Minibinder variants against an HTH asnC-type domain-containing protein

The target was an HTH asnC-type domain-containing protein from Gammaproteobacteria.

Target sequence: MDDFDREILNIIQFDSRVSTEEIGHQIGLSASACQRRIKKLKDWGIIKKEVAIIDRDKLEGFTTLIVDVCLEKGGEKALDDFIERLNQEKRVQQFYYTAGEVDFVLIIVVKNMNEFDKLSRRLLMSNSNVKKFHSKVVIQSNKVGLEVAV

Starting minibinder sequence: SNMRKKNVLQFVKEAVASRAKEFPKHRDKIESLGQKAIDALEQQKSNRVIAKAIDDLMLFIQNLLKQ

Backbone model:
Amino acid sequence: MDDFDREILNIIQFDSRVSTEEIGHQIGLSASACQRRIKKLKDWGIIKKEVAIIDRDKLEGFTTLIVDVCLEKGGEKALDDFIERLNQEKRVQQFYYTAGEVDFVLIIVVKNMNEFDKLSRRLLMSNSNVKKFHSKVVIQSNKVGLEVAV
Amino acid sequence: SNMRKKNVLQFVKEAVASRAKEFPKHRDKIESLGQKAIDALEQQKSNRVIAKAIDDLMLFIQNLLKQ
Repeated sequence: MDDFDREILNIIQFDSRVSTEEIGHQIGLSASACQRRIKKLKDWGIIKKEVAIIDRDKLEGFTTLIVDVCLEKGGEKALDDFIERLNQEKRVQQFYYTAGEVDFVLIIVVKNMNEFDKLSRRLLMSNSNVKKFHSKVVIQSNKVGLEVAV
Repeated sequence: SNMRKKNVLQFVKEAVASRAKEFPKHRDKIESLGQKAIDALEQQKSNRVIAKAIDDLMLFIQNLLKQ
């Protein structure tokens, strides 16, 4: 991956509908060269997928919670089982296995309190390997993005 | 923005109503903690004040659910 590929990635992470002609004008390549580079980046798996980003603040009812989770003693199987449960849950938008005093940080997006209650009971309260958890209601989402400056 | 906090306000109101019904022995405390959070949101208090009030409510509820 060279500097042209990096420039392309920095453009399309913010708006993938920018034409290869416009990208080429910005970085000094032909439209066809940009198109071939984008295809290569997809074939390599650097561009993993393309999605629409929804402004959740314009949809009624959605609330985000950030949940810190501490597990009991973790064998590899108990950890893998918890990870698999989290991977299957659509309302867990993101989760991270972290160093430090908490084991996981979950980003949970739900339509209402009833949905959060059912989710937390299913994933956390009923799991004997969950030592404790702390749910933090997100009051304001100031910057939410997946982009990486390359 | 005020629109983003509208969803939080609705979430808090639903939590108070649902949990006060689920835990009638704790109704007064749940409603008291909930009203502080609702007031902070409706009066557009600082995020620090709103966060403290919501967290107090949510921690109390979480401890009840764990029993």

All structures were computer models, and the effects on binding were predicted from their interfaces rather than measured.

The first candidate carried Asn7Asp in helix 1 of the binder, a mutation that seemed to do nothing to predicted binding. Asn7 had rested against the target's Gly61 and hydrogen-bonded to the backbone of Phe62, whereas Asp7 bonded to the backbone of Gly61. One polar link to this target loop apparently served as well as another. The starting design remained the parent, the best design so far and the base for the next mutation.

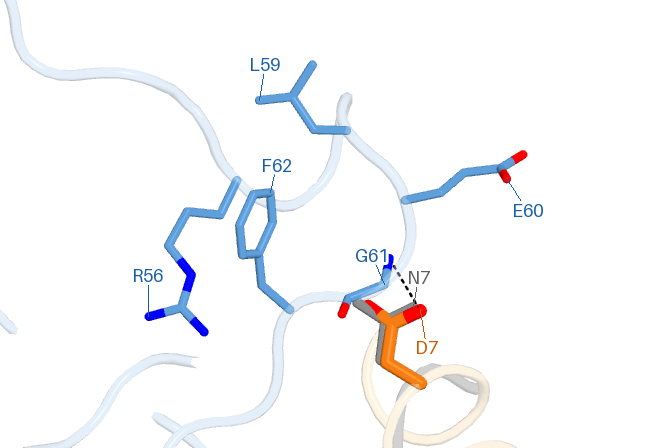
Asn7Asp beside target Gly61 and Phe62, with the old side chain in gray, the new one in orange and target residues in blue. Each close-up shows one of several predicted models, with close polar atoms joined by dashes; the text goes by what most predictions agree on, which may be fewer bonds.

Arg4Leu and Arg19Asn, made together in helix 1, likely gave a looser binder than the parent, according to the prediction. Arg4 had held no stable contact, but Arg19 had lain against the target's Asp117 and formed a salt bridge with it. The candidate could not be placed reliably on the target. Loss of the salt bridge was a plausible cause, although the two mutations were not separated.

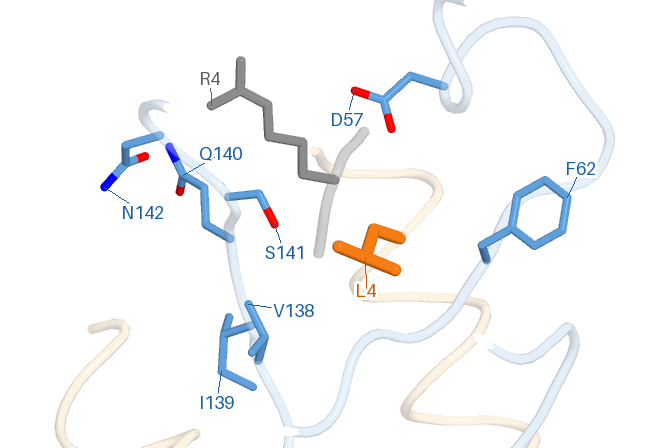
Arg4Leu, with target Asp57, Phe62 and the stretch from Val138 to Asn142.

The computed effect of Phe11Trp, also in helix 1, was to leave binding as it was. Phe11 sat against a largely nonpolar target patch formed by Thr63, Leu65, Asn112, Met113 and Phe116. Tryptophan kept these contacts and also reached Val137. The patch appeared to have room for a larger aromatic ring without rewarding it, and the parent kept phenylalanine.

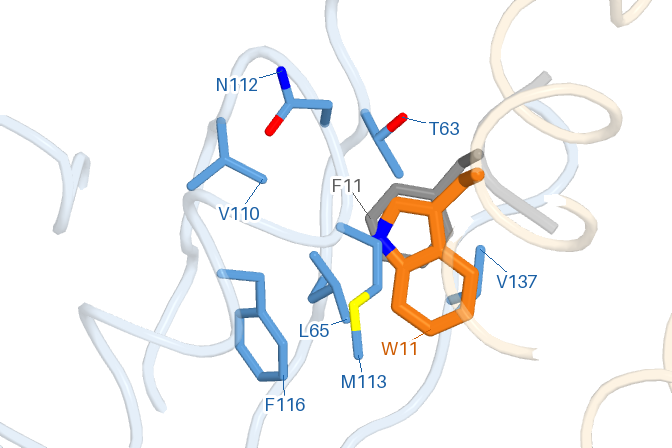
Phe11Trp among target Thr63, Leu65, Asn112, Met113, Phe116 and Val137.

Swapped into the parent, Phe11Asn impaired predicted binding, and the modelling gave no trustworthy arrangement of the complex. A short, polar amide presumably could not cover the surface that the ring had buried around target Leu65, Met113 and Phe116. Set beside the tryptophan result, this suggested that the position needed hydrophobic bulk.

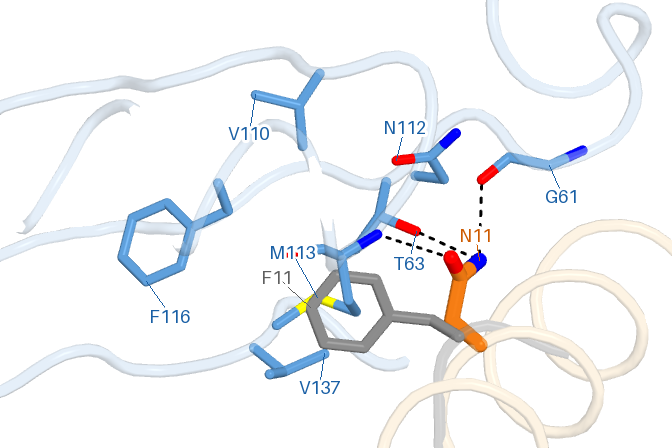
Phe11Asn, with target Thr63, Val110, Met113, Phe116 and Val137.

When Leu59Tyr and Leu65Glu were introduced into helix 3 of the parent, modelled binding was essentially unchanged. Tyr59 gave up the leucine's contact with target His134. Glu65 still touched target Met125 and added a salt bridge to Arg121, but it also brought its negative charge near Asp117. Elsewhere, binder Met3 and Asn7 picked up target Glu60, and binder Arg4 met target Gln140, while binder Lys5 left target Ile139. Gains and losses may have cancelled, and neither mutation was kept.

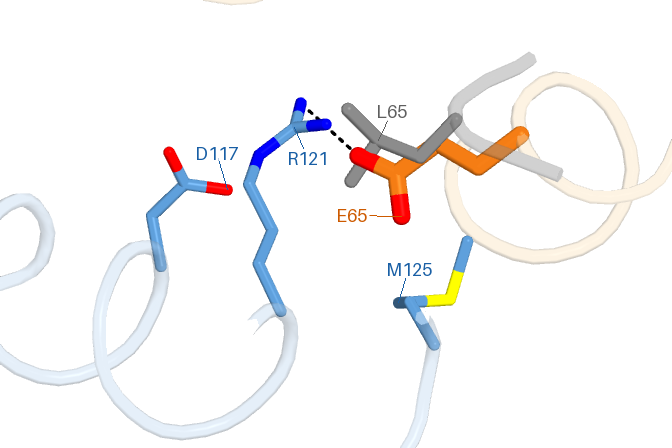
The binder's Leu65Glu near target Asp117, Arg121 and Met125.

The Leu59Ser mutation seemed to make no difference to predicted affinity. Leucine had leaned on His134 in a target strand, and the much smaller serine only grazed it. That contact therefore appeared to contribute little, in keeping with the previous candidate. The parent stayed the same.

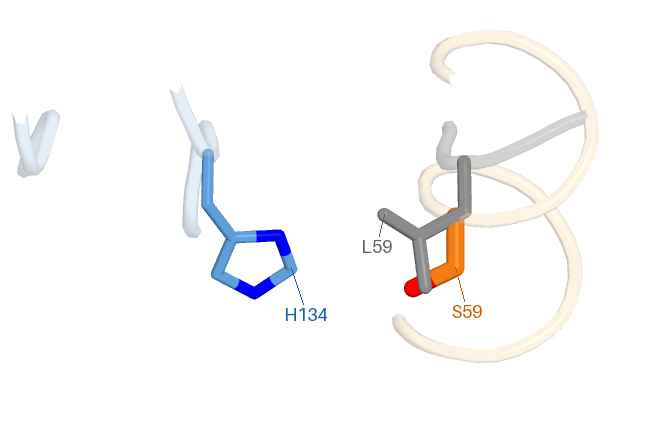
Leu59Ser next to target His134.

Glu14Leu in helix 1 was predicted to make the binder looser than the parent. Glu14 had only brushed target Asn112 and Met113, and the leucine variant had no dependable bound position. The contacts did not explain the loss, and the glutamate stayed.

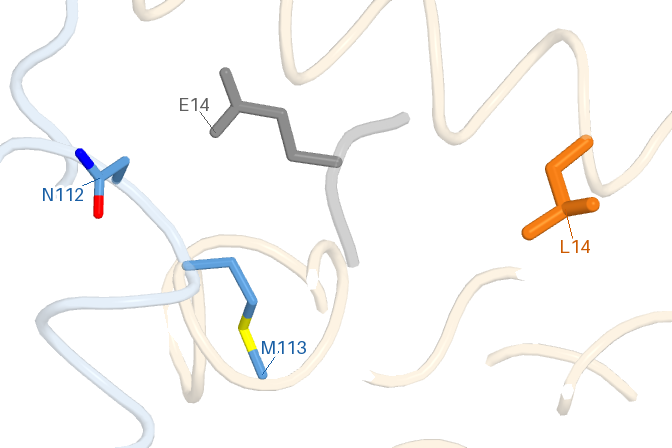
Glu14Leu, laid onto the parent's pose, beside target Asn112 and Met113.

What Arg4Glu did to computed binding was strengthen it. Where arginine had found no lasting partner, glutamate settled against Gln140 and Ser141 in a target loop and hydrogen-bonded to both the backbone and the side chain of Ser141. Binder Val8 also gained contact with target Val137. A carboxylate can accept hydrogen bonds from a backbone amide and a serine hydroxyl, which probably suited this loop better than the long, donor-rich arginine did. This candidate became the parent.

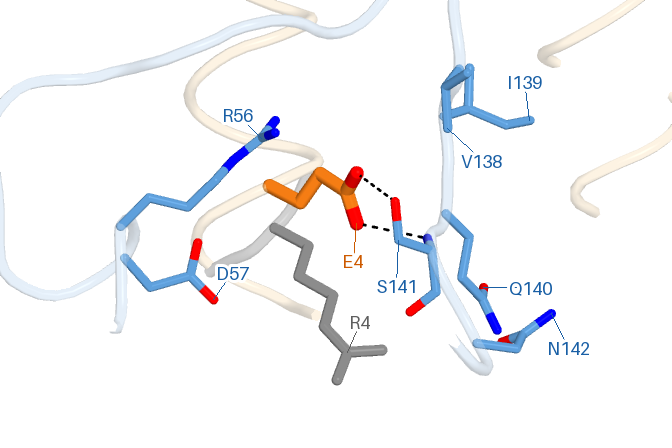
Arg4Glu, with target Arg56, Asp57 and the stretch around Gln140 and Ser141.

Added to the new parent, Ser18Leu in helix 1 and Lys66Met in helix 3 boosted predicted binding. Neither original residue had engaged the target consistently. Leu18 now lay against Met113 and Asp117 on a target helix, Met66 covered Phe133 on a target strand, and binder Glu14 gained packing against Met113. Both new side chains plausibly helped by burying more nonpolar surface, though their shares could not be told apart. The pair was carried forward along with Glu4.

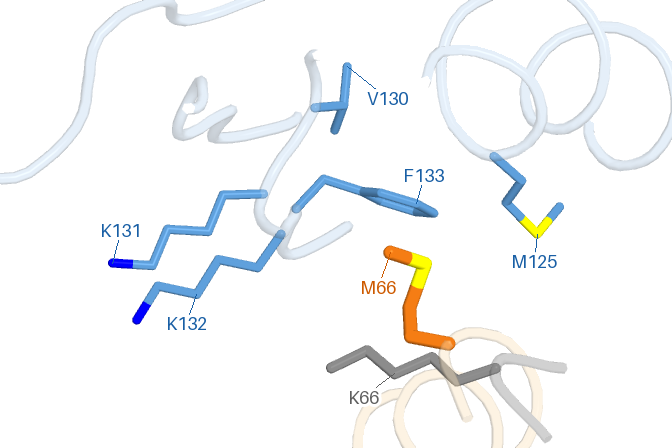
Lys66Met, with target Met125 and the stretch from Val130 to Phe133.

When Val8Ala and Phe11Val were introduced into this parent, modelled binding was weakened. Val8 had packed against target Val137, whereas alanine only skimmed Thr63, Val137 and Ile139. Val11 retained target Thr63 but no longer reached Leu65, Asn112, Met113, Phe116 or Val137. Binder Leu18 also lost target Met113, while binder Asn7 gained packing on target Phe62. Both replacements were still hydrophobic, so the likely problem was too little volume at the centre of the interface. The parent was retained.

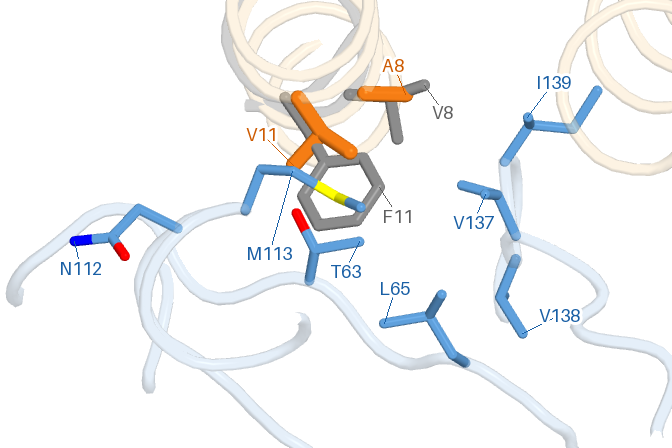
Phe11Val and Val8Ala facing target Thr63, Leu65, Met113, Val137 and Ile139.

The combination of Ser1Tyr and Leu18Tyr seemed to hurt predicted binding. Ser1, at the binder's N-terminus, had hydrogen-bonded to target Asp57, and tyrosine made no persistent contact there. Tyr18 kept the leucine's contacts with target Met113 and Asp117 and added a hydrogen bond to Asp117. However, binder Phe11 lost target Val137, and binder Glu14 stopped packing against Met113. The bulkier ring may have displaced its neighbours, or the lost terminal bond may have mattered. Neither mutation was adopted.

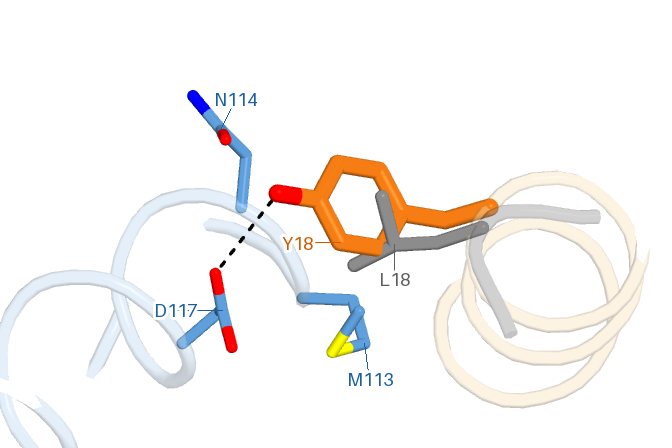
Leu18Tyr beside target Met113, Asn114 and Asp117.

Phe11Trp with Glu14Ser likely made the binder far looser than the parent, as computed. Trp11 kept all the phenylalanine's contacts and added target Val110. In this parent Glu14 packed against target Met113 and hydrogen-bonded to its backbone, but Ser14 hardly reached that residue. Because Phe11Trp alone had been neutral and Glu14Leu had been unfavorable, suspicion fell on the loss of the glutamate. Those single mutations had been made in an earlier parent, however, so a cost from tryptophan here could not be excluded.

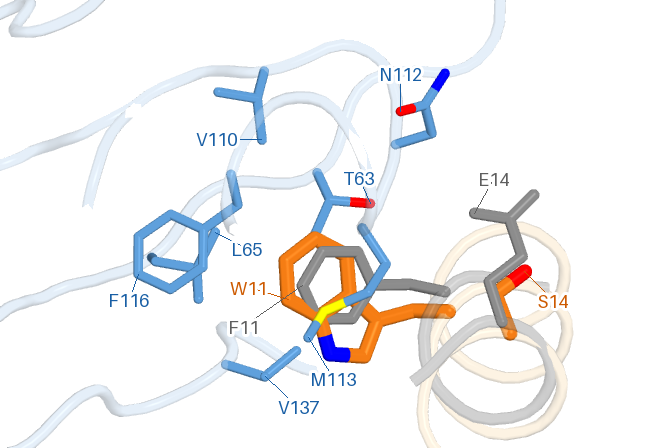
Phe11Trp and Glu14Ser, with target Thr63, Leu65, Val110, Met113 and Phe116.

The predicted effect of Met3His, near the start of helix 1, was to leave binding where it stood. Histidine rested on target Asp57 as methionine had, while binder Ser1 lost its hydrogen bond to the same residue. This edge of the interface appeared tolerant, and the Ser1 bond did not look essential. Met3 stayed in the parent.

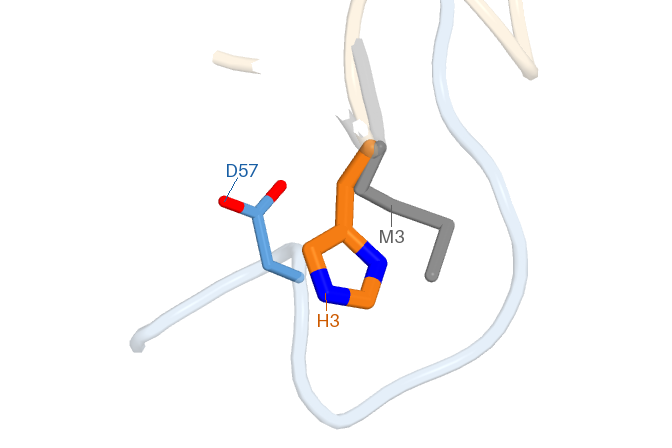
Met3His next to target Asp57.

Placed in the parent together, Leu18Asn and Ile54Glu impaired modelled binding. Asn18 traded the packing on target Met113 and Asp117 for a hydrogen bond to Asn114. In helix 3, Glu54 touched target Val137 and Ile139 just as isoleucine had, but this put a charge against nonpolar side chains, where shedding water is costly. Either mutation could have been responsible. New contacts from binder Arg19 to target Met113 and from binder Gln62 to target Ser135 evidently did not compensate, and the candidate was set aside.

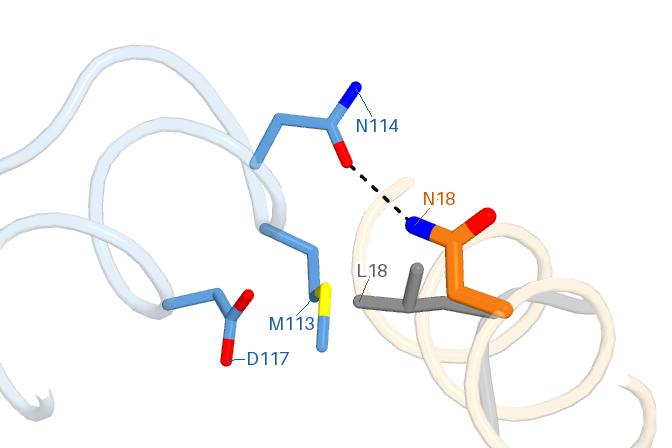
Leu18Asn beside target Met113, Asn114 and Asp117.

When Gln62Glu was introduced into helix 3 of the parent, predicted binding improved. Glutamine had packed against target Phe133 and hydrogen-bonded to the backbones of Phe133 and Ser135. Glutamate gave up the Phe133 backbone bond, but it packed against both residues and bonded to the hydroxyl of Ser135 as well as its backbone. The two side chains are nearly the same size, so the gain probably came from the charged acceptor pairing with serine, much as at binder position 4. This candidate became the parent.

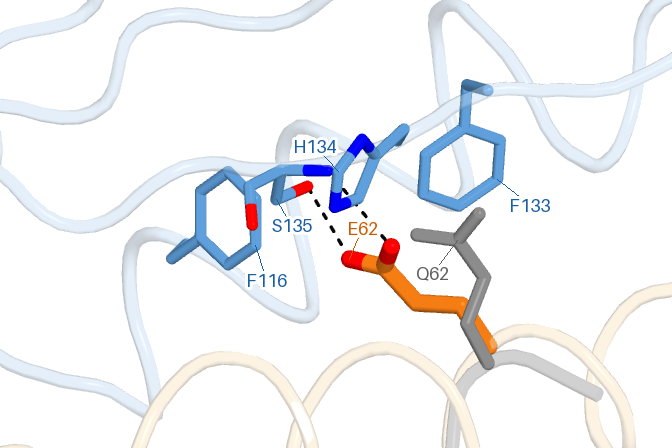
Gln62Glu, with target Phe116, Phe133, His134 and Ser135.

The Arg19Val mutation in helix 1 seemed to hurt computed affinity. Arginine had formed a salt bridge with target Asp117, despite lying near the like charge of Arg121, and valine kept no regular contact with the target. Binder Glu62 gained packing and a hydrogen bond with target His134, apparently too little to offset this. The result supported the idea that losing Arg19 had also harmed the earlier candidate containing Arg19Asn. The arginine was kept.

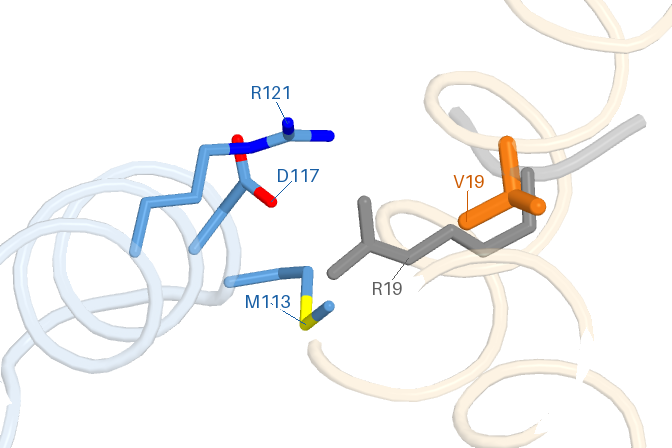
Arg19Val near target Met113, Asp117 and Arg121.

The best design overall carried Arg4Glu, Ser18Leu, Gln62Glu and Lys66Met. Its interface was modelled with confidence, and it was predicted to bind far better than the starting design.

Final sequence: SNMEKKNVLQFVKEAVALRAKEFPKHRDKIESLGQKAIDALEQQKSNRVIAKAIDDLMLFIENLLMQ

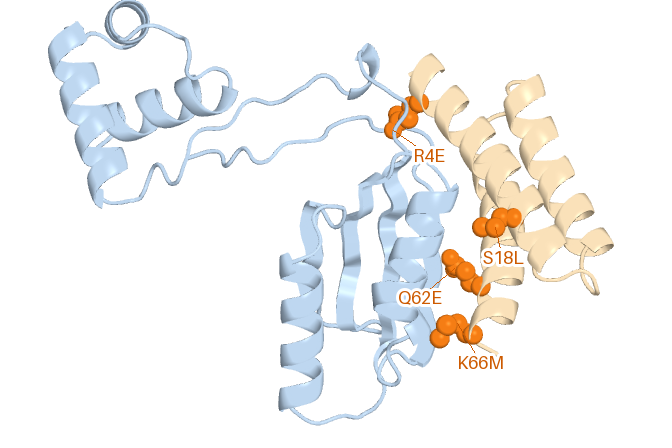
The whole final complex, with the target in pale blue, the binder in pale orange and the side chains that differ from the start as orange spheres.

Taken together, the predictions favored a hydrophobic centre supplied by binder helices 1 and 3. Position 11 did best with an aromatic ring over target Thr63, Leu65, Met113 and Phe116, and phenylalanine was sufficient. Binder Val8, Ile50, Ile54 and Met58 covered target Val137 and Ile139, although none was tested alone. Leu18 and Met66, favored as a pair, extended the nonpolar contact over target Met113 and Phe133.

Around that centre, the predictions favored glutamates at binder positions 4 and 62 to meet target Ser141 and Ser135, arginine at 19 opposite target Asp117, and retention of glutamate at 14 beside target Met113. Positions 3, 7 and 59 tolerated the replacements tried. The changes to avoid were a small or polar residue at 11 and removal of Glu14 or Arg19. On the less certain evidence of paired mutations, the predictions also disfavored shrinking Val8, putting a charge at 54 and replacing Leu18 with asparagine or tyrosine.